# An antibody Fv against a STAS/SEC14 domain-containing protein

The target is a STAS/SEC14 domain-containing protein from Betaproteobacteria. Residues are numbered sequentially along each chain shown, and HC and LC are the binder's heavy and light chains.

Target sequence: MSYTMLWEPKGVYKHFAGFLSFQEYARSQEEVLGDSRVDDIRYVINDLLDIEGYAVAPEQAEYAAAFNRASALSNPRIRIAYVTNDKRLALLVKVVGALSAYELRVFPSLAEARSWACEGSSA

Starting design: VH: QVQLQQPGAELVKPGASVKLSCKASGYTFTRDSAHWVKQRPGRGLEWIGRIITRSGSIAYNEKFKSKATLQVDKPSSTAYMQLSSLTSEDSAVYYCARLIITFNKPFFYWGQGTTLTVSS VL: QAVVTQESALTTSPGETVTLTCRSSTGTGENLFDANWVQEKPDHLFTGLIGGTSNRVPGVPARFSGSLIGDKAALTITGGQTEDEAIYFCALPFGTVYVFGGGTKLTVL

Structure prediction before any mutation:
């Protein structure tokens, strides 16, 4: 399994390590959306700082955006952060963000991602 | 220039444990992982596991999960693999391969290997 | 069961182009996007050649290139030389673990 998941009081923290496949990423999204706690969260953090390779094609970005638009119908307030210094991956995330109902942003550090993801959330 | 230092040889007795080291130098220690590989004559290469330096995240080949323990010491850029309950089947050359991400491209650099002899 | 398949042996001649292949037994083919090629020369001398399927390790001669060909990762040696006689291993990720192929012994006659 290329990721671990930590449920926090107001969000989910995912840590990806090693090779990131689109199927594993999609499974992580399905795990969040299939959990009864999904209606109580306000953020998802995807920590990609420890990935060592990835396979994501442009058509998969469109699928991810369509998935996010469908998911937003039930919980539209979730902020989605990605933590990476990889410029190609950051561009892909920005494309998904432009096509999604969710607010998605890329950050170079976990601290910056948490600051944004938790901003405006009631404690 | 990347350099990896492994001890050339280790001689140990059956039932003992050994801790193999892999010290890296010649690059900024920011994004790398240490991978360990076993080679025996006629048996090809077996990937044992890896440890990611930043997080300490470990992945093992299931075959080696009860045999090997991976550690890293960030200040010295040294990765370690401990092998326990040694038998003659553990006699092999053990390579450290450091995966270093440069300009977001993954590159493996290989050490010269440590020849482990488990002498009955 | 995760298996990585390579040709057991190939023969080429100096100046010829030869292509070595690496195939996964399972999966969607996503693991072919992180194929890693390593060369073994006598006395257990291992040198990384290709990372991330197509990225040449700094210092590796330009005659070595990596690519995808159909459902396989490929290592191409363009204008092979006598010193290229070696065993070439491919490693593919299966989730968080890597699996090595059996290696291809390249003979240069």
């Amino acid at each position: 399994m290329s990721y671990t998941m930590l449920w926090e009081p107001k969000g989910v923290y995912k840590h990806f390590a090693g090779f990131l496949s689109f199927q594993e990423y999609a499974r992580s999204q399905e795990e969040v959306l299939g959990d009864s706690r999904v209606d109580d969260i306000r953020y998802v953090i995807n920590d990609l700082l420890d990935i060592e390779g990835y396979a994501v094609a442009p058509e998969q970005a469109e699928y991810a955006a369509a998935f996010n638009r469908a998911s937003a119908l039930s919980n539209p307030r979730i902020r989605i952060a990605y933590v990476t210094n990889d410029k190609r991956l950051a561009l892909l995330v920005k494309v998904v963000g432009a096509l999604s109902a969710y607010e998605l942003r890329v950050f170079p550090s976990l601290a910056e991602a948490r600051s944004w993801a938790c901003e405006g959330s009631s404690a | 220039q990347v350099q990896l230092q492994q001890p050339g040889a280790e001689l140990v007795k059956p039932g003992a444990s050994v801790k193999l080291s892999c010290k890296a130098s010649g690059y900024t220690f920011t994004r790398d992982s240490a991978h360990w590989v076993k080679q025996r004559p006629g048996r090809g290469l077996e990937w044992i596991g890896r440890i990611i330096t930043r997080s300490g995240s470990i992945a093992y080949n299931e075959k080696f999960k009860s045999k090997a323990t991976l550690q890293v010491d960030k200040p010295s850029s040294t990765a370690y693999m401990q092998l326990s309950s040694l038998t003659s089947e553990d006699s092999a050359v053990y390579y450290c391969a450091r995966l270093i991400i440069t300009f977001n491209k993954p590159f493996f650099y290989w050490g010269q290997g440590t020849t482990l002899t488990v002498s009955s | 069961q995760a298996v990585v398949t390579q040709e057991s042996a190939l023969t080429t001649s100096p100046g010829e182009t030869v292509t070595l292949t690496c195939r996964s037994s399972t999966g969607t083919g996503e693991n072919l996007f992180d194929a890693n090629w390593v060369q073994e020369k006598p006395d257990h001398l291992f040198t990384g050649l290709i990372g991330g399927t197509s990225n040449r390790v700094p210092g590796v001669p330009a005659r070595f290139s990596g690519s995808l060909i159909g459902d396989k990762a490929a290592l191409t040696i363009t204008g092979g030389q006598t010193e290229d006689e070696a065993i070439y291993f491919c490693a593919l990720p299966f989730g968080t673990v890597y699996v090595f192929g059996g290696g291809t012994k390249l003979t240069v006659l």

Everything below is computed: the structures come from a prediction model, and each change is called beneficial, neutral or deleterious from that model's view of the interface, not from an assay.

## CDR-H3 and CDR-L1

Step 1 was HC F103D. F103 sits in CDR-H3 and had no lasting contact with the target in the starting design. The change is predicted to be beneficial, and D103 was carried forward. The new aspartate did not reach the target either, so the contacts do not explain the gain. Perhaps a polar side chain simply suits a spot off the target better than a greasy ring.

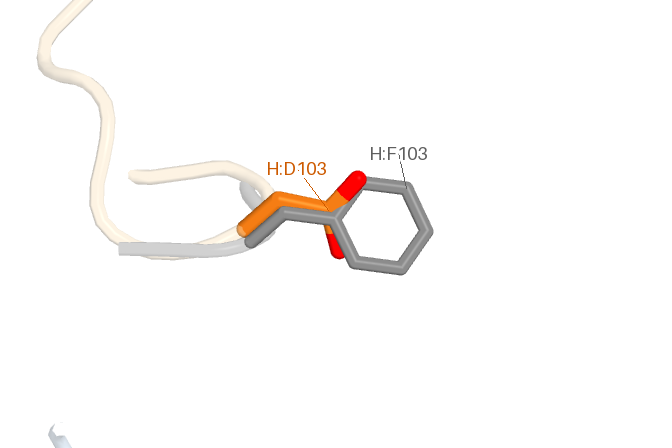
HC F103D in CDR-H3, with the old side chain in gray and the new one in orange; no target residue is close enough to be drawn. In every panel, a dashed line is a polar contact in that particular model; the description keeps to bonds found in a majority of the models.

Step 2 was LC F33I. In the best design so far, F33 in CDR-L1 rested against the target's A55. Replacing it with isoleucine is predicted to be deleterious, so F33 stayed. I33 touched the target's F19 instead of A55. Nearby, LC E30 lost its packing against target S21 and its H-bond to the backbone of F22. The likely reason is this loss of contacts around A55 and F22, which the new touch on F19 did not make up for.

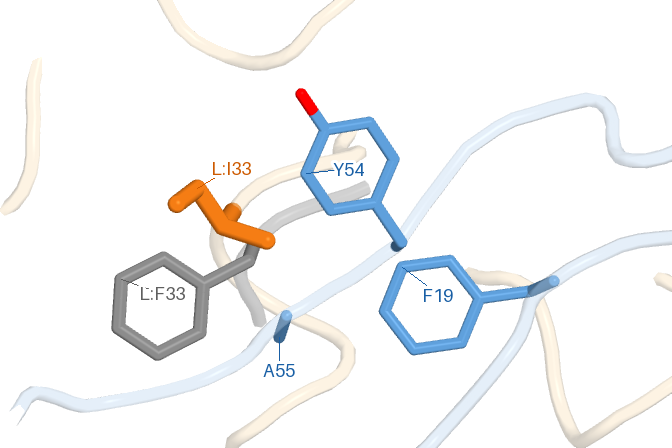
LC F33I in CDR-L1, with target residues F19, Y54 and A55.

## CDR-H2 and CDR-L3

Step 3 was HC I52L. I52, in CDR-H2, lay against A17 and D50 of the target. The change is predicted to be strongly deleterious, and I52 was kept. With leucine in place, the model no longer settled on a reliable arrangement of the two proteins, so there are no new contacts to read. Leucine is as greasy as isoleucine and about the same size, so neither property accounts for the result.

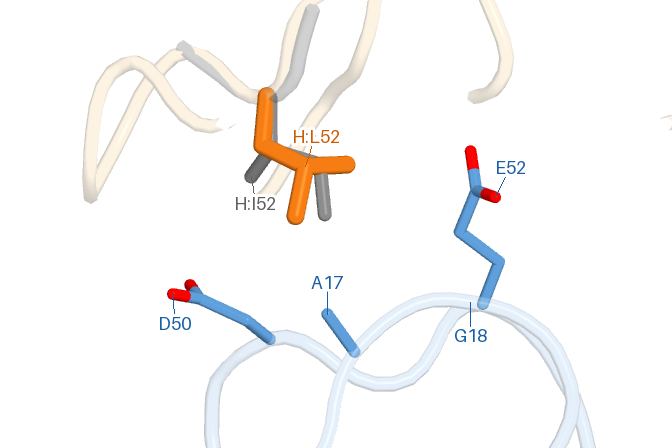
HC I52L in CDR-H2, with target residues A17, G18, D50 and E52.

Step 4 was LC Y98R. Y98 is in CDR-L3 and made no steady contact with the target. Arginine here is predicted to be beneficial, and R98 joined the best design so far. It only grazed the target's E52. HC H35 gained an H-bond to E52, while HC I101 lost its packing there. A positive charge near an acidic target residue is a plausible source of the gain, though the direct contact was slight.

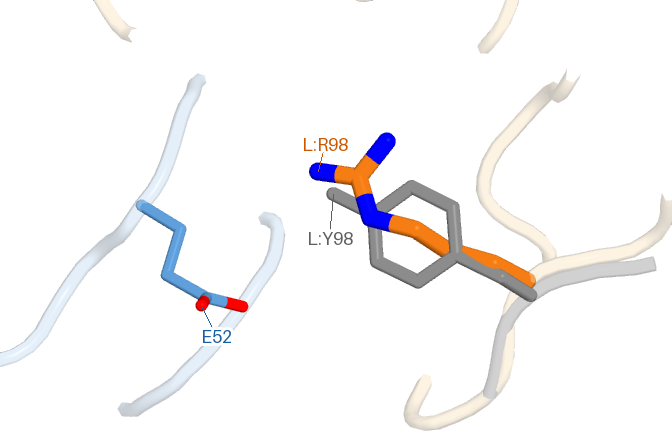
LC Y98R in CDR-L3, with target residue E52.

## CDR-L1 and its neighbors

Step 5 returned to LC position 33 with F33N. F33 was still lying against the target's A55. This time the change is predicted to be neutral, and the best design so far was left as it was. N33 kept the contact with A55. LC G95 gained a backbone-to-backbone H-bond with target F19, while LC E30 lost its packing against A55. Since asparagine is small and polar, the site does not seem to need an aromatic ring; keeping the touch on A55 may matter more.

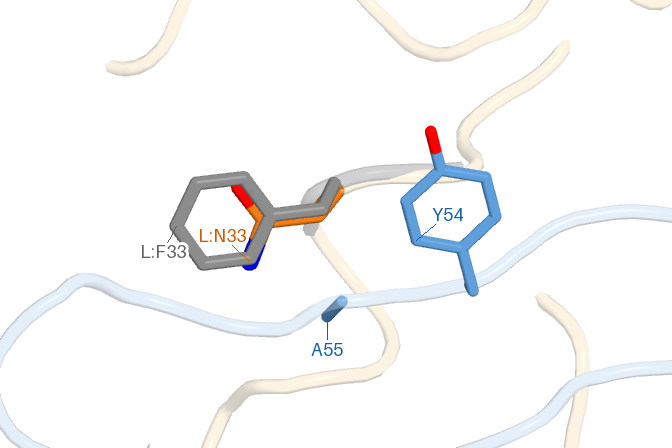
LC F33N in CDR-L1, with target residues Y54 and A55.

Step 6 combined four changes: HC I101Y, HC N104H, LC E30V and LC F33W. In CDR-H3, I101 lightly touched the target's I51 and E52, and N104 packed against D86. In CDR-L1, E30 lay against S21, F22 and A55 and H-bonded to the backbone of F22 and Q23, while F33 covered A55. The set is predicted to be deleterious and was dropped. Y101 kept only a light touch on I51, H104 lost its hold on the target, and V30 merely brushed F19, Q23 and A55; W33 still covered A55. Valine cannot make the side-chain H-bonds that glutamate made, which may have contributed, but the step cannot separate the four changes.

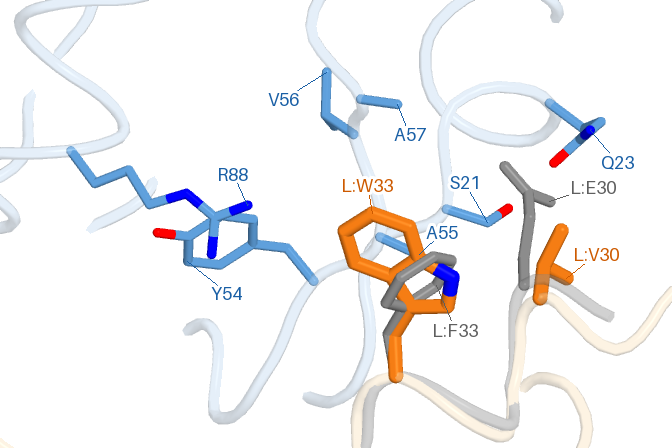
LC E30V and F33W in CDR-L1, with target residues S21, Q23, Y54, A55, V56, A57 and R88.

Step 7 also made four changes: HC R31S, HC S33P, HC N104D and LC G95T. R31 and S33 are in CDR-H1, where R31 lightly touched target L49 and I51 and S33 H-bonded to E52. N104 packed against D86, and G95 in CDR-L3 grazed F19. Together they are predicted to be deleterious, so none was kept. This happened despite several new contacts: S31 H-bonded to D50, D104 formed a salt bridge with K87, T95 made a backbone-to-backbone H-bond with F19 and lay against E24, and LC R98 formed a salt bridge with E52. On the other side, P33 packed against E52 but has no side-chain group to H-bond with it, and LC E30 lost its H-bond to the backbone of F22. The loss at position 33 is one possible cause; the blame cannot be assigned.

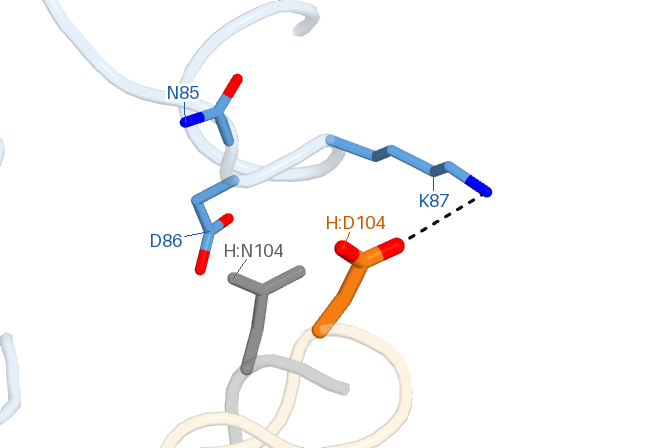
HC N104D in CDR-H3, with target residues N85, D86 and K87.

Step 8 paired LC N31W with LC T96M. N31, in CDR-L1, lightly touched the target's F19, and T96, in CDR-L3, lay against M1. The pair is predicted to be strongly deleterious and was not kept. The model gave no trustworthy placement, so the new contacts cannot be described. Both new side chains are much larger than the old ones, and crowding is a reasonable guess, but the two changes were never tested apart.

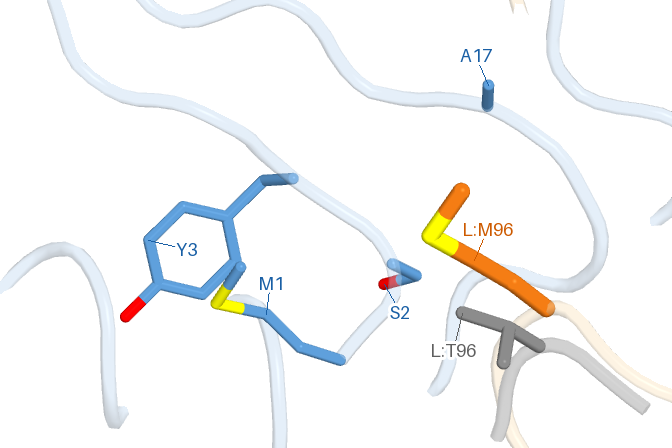
LC T96M in CDR-L3, with target residues M1, S2, Y3 and A17.

## CDR-H3 and CDR-H2

Step 9 was HC L99F. L99, in CDR-H3, packed against the target's E52. Phenylalanine is predicted to be deleterious here, so L99 remained. F99 still packed against E52, and LC R98 gained a salt bridge with that residue, yet HC N104 lost its contact with D86. The bulkier ring may have disturbed the rest of the loop.

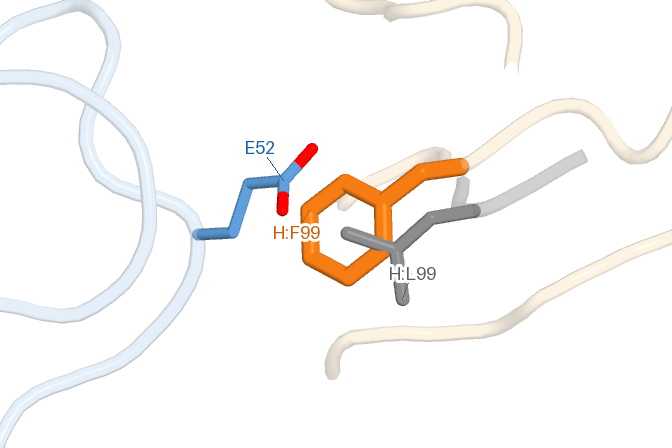
HC L99F in CDR-H3, with target residue E52.

Step 10 was HC S57N. S57, in CDR-H2, made light contact with H15 and A17 of the target. The change is predicted to be strongly deleterious and was not carried forward. Again the model found no dependable arrangement, so the contacts offer no explanation. One guess is that a larger polar group is poorly suited to a place beside A17.

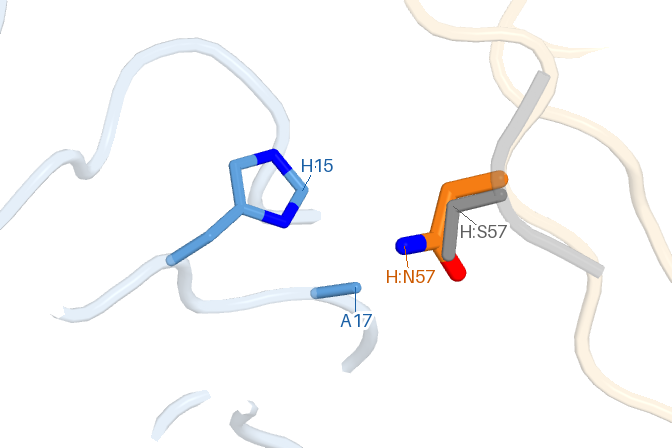
HC S57N in CDR-H2, with target residues H15 and A17.

Step 11 was HC L99I, at the position tested in step 9. L99 was packing against target E52 as before. The swap is predicted to be neutral, and the best design so far kept its leucine. I99 held the same contact, HC I52 and I101 also came to pack against E52, and LC R98 formed a salt bridge with it. The two side chains are similar in size and greasiness, which fits an even result.

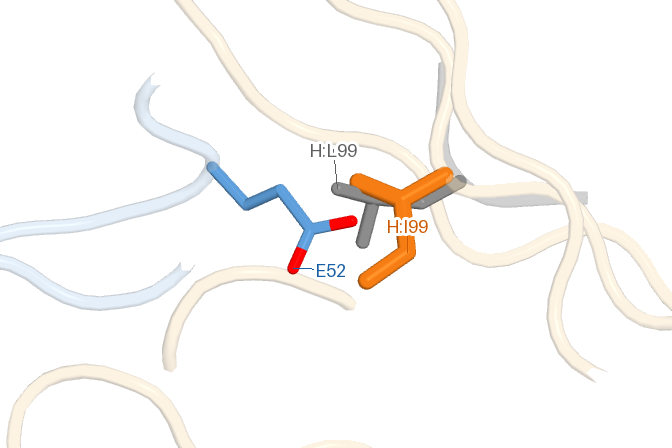
HC L99I in CDR-H3, with target residue E52.

Step 12 joined HC S57V with HC N104D. S57 lightly touched target H15 and A17, and N104 packed against D86. The pair is predicted to be beneficial, and both changes were carried forward. V57 still touched H15 and A17 lightly and now D50 as well. D104 stayed against D86, an unfavorable pairing of like charges, but its side chain also H-bonded to the backbone of K87. HC R50 newly packed against E52. The positive charge of K87 may help offset the repulsion from D86, though the step does not show which change brought the gain.

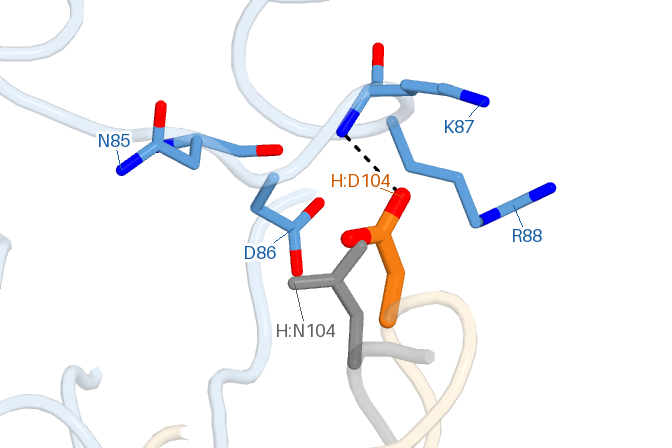
HC N104D in CDR-H3, with target residues N85, D86, K87 and R88.

## CDR-H1 and the light-chain loops

Step 13 brought four changes: HC F29S, LC F33Q, LC D34Q and LC T96D. F29, in CDR-H1, had no steady contact with the target. F33 lay against A55, D34 against F19, and T96 touched M1 and S2 lightly. The set is predicted to be beneficial and became the best design so far. S29 remained off the target and Q33 kept A55. Q34 held F19, added packing against G53, and H-bonded to the backbone of Y54. D96 lightly touched M1, S2, A17 and G18. HC I52 gained packing against E52, and LC N31 against F19. The longer, uncharged Q34 made the clearest new contacts, but the benefit belongs to the set as a whole.

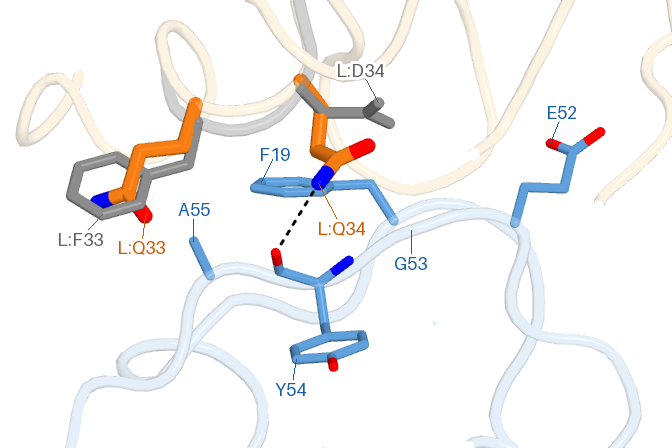
LC D34Q and F33Q in CDR-L1, with target residues F19, E52, G53, Y54 and A55.

## The heavy-chain surface around E52

Step 14 was HC L99A. L99 was still packed against the target's E52. Alanine is predicted to be deleterious, and leucine stayed. A99 only skimmed E52, and HC R50 lost both its packing and its salt bridge with that residue. The short side chain probably leaves this part of the interface underfilled.

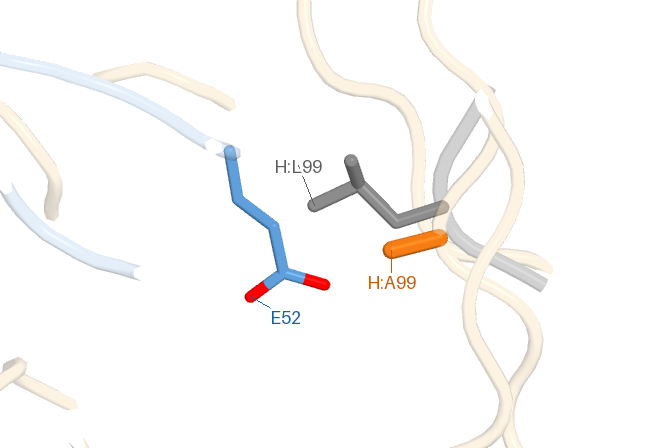
HC L99A in CDR-H3, with target residue E52.

Step 15 was HC I52R. I52 now packed against both D50 and E52 of the target. The change is predicted to be deleterious, and I52 was retained. R52 kept that packing and added salt bridges with D50 and E52; HC V57 packed against D50, and LC R98 formed a salt bridge with E52. On charge alone this should have helped, so the contacts do not explain the result.

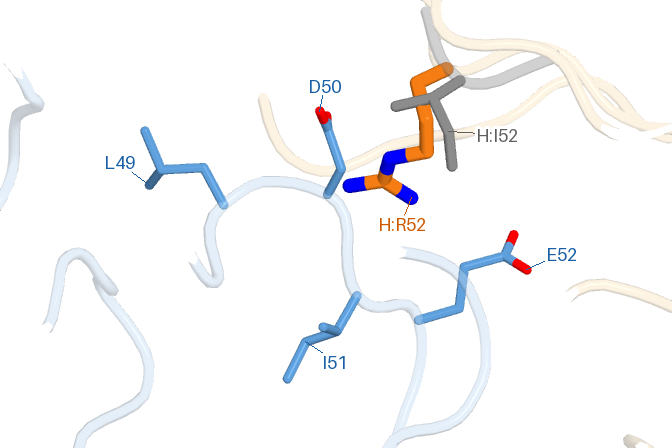
HC I52R in CDR-H2, with target residues L49, D50, I51 and E52.

## The best design overall

The design from step 13 finished as the best, and it is predicted to be far better than the starting design. It carries HC F29S, S57V, F103D and N104D, and LC F33Q, D34Q, T96D and Y98R.

Final design: VH: QVQLQQPGAELVKPGASVKLSCKASGYTSTRDSAHWVKQRPGRGLEWIGRIITRSGVIAYNEKFKSKATLQVDKPSSTAYMQLSSLTSEDSAVYYCARLIITDDKPFFYWGQGTTLTVSS VL: QAVVTQESALTTSPGETVTLTCRSSTGTGENLQQANWVQEKPDHLFTGLIGGTSNRVPGVPARFSGSLIGDKAALTITGGQTEDEAIYFCALPFGDVRVFGGGTKLTVL

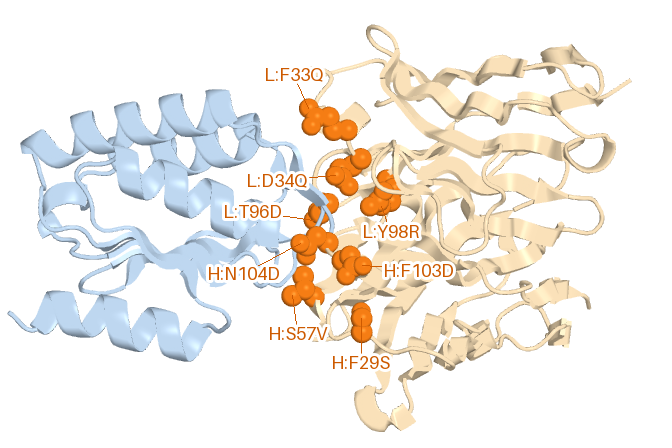
The whole final complex, with the target in pale blue, the binder in pale orange, and the side chains that differ from the start as orange spheres.

## What this target wants from a binder

The predictions favor a heavy chain built around the target's acidic D50 and E52. In the final model, HC S33, H35 and R50 make polar or charged contacts with E52, while R54 and S55 do so with D50. H35, R50, R54 and S55 were never varied, so their importance is inferred from contacts alone.

Between them, HC 99 favors a mid-sized greasy side chain: leucine and isoleucine scored alike, while phenylalanine and alanine were both worse. HC 52 favors isoleucine over leucine or arginine, even though arginine gained salt bridges. Extra charge pairing is therefore not a reliable guide to improvement here.

At the target's D86 and K87, D104 appears in both a losing and a winning combination, so it looks tolerated rather than proven. At HC 57, asparagine is best avoided; valine is acceptable, at least alongside D104.

The light chain covers F19, F22, Y54 and A55. LC 33 tolerates polar side chains that keep touching A55, whereas isoleucine lost that contact and fared worse. Glutamine at LC 34 is promising, and glutamate at LC 30 looks worth keeping for its H-bond to the backbone of F22, but both were changed only in combinations. Large side chains at LC 31 and 96 are a risk, with the same caveat. Arginine at LC 98 is favored over tyrosine, and aspartate over phenylalanine at HC 103, where the benefit came without direct contact.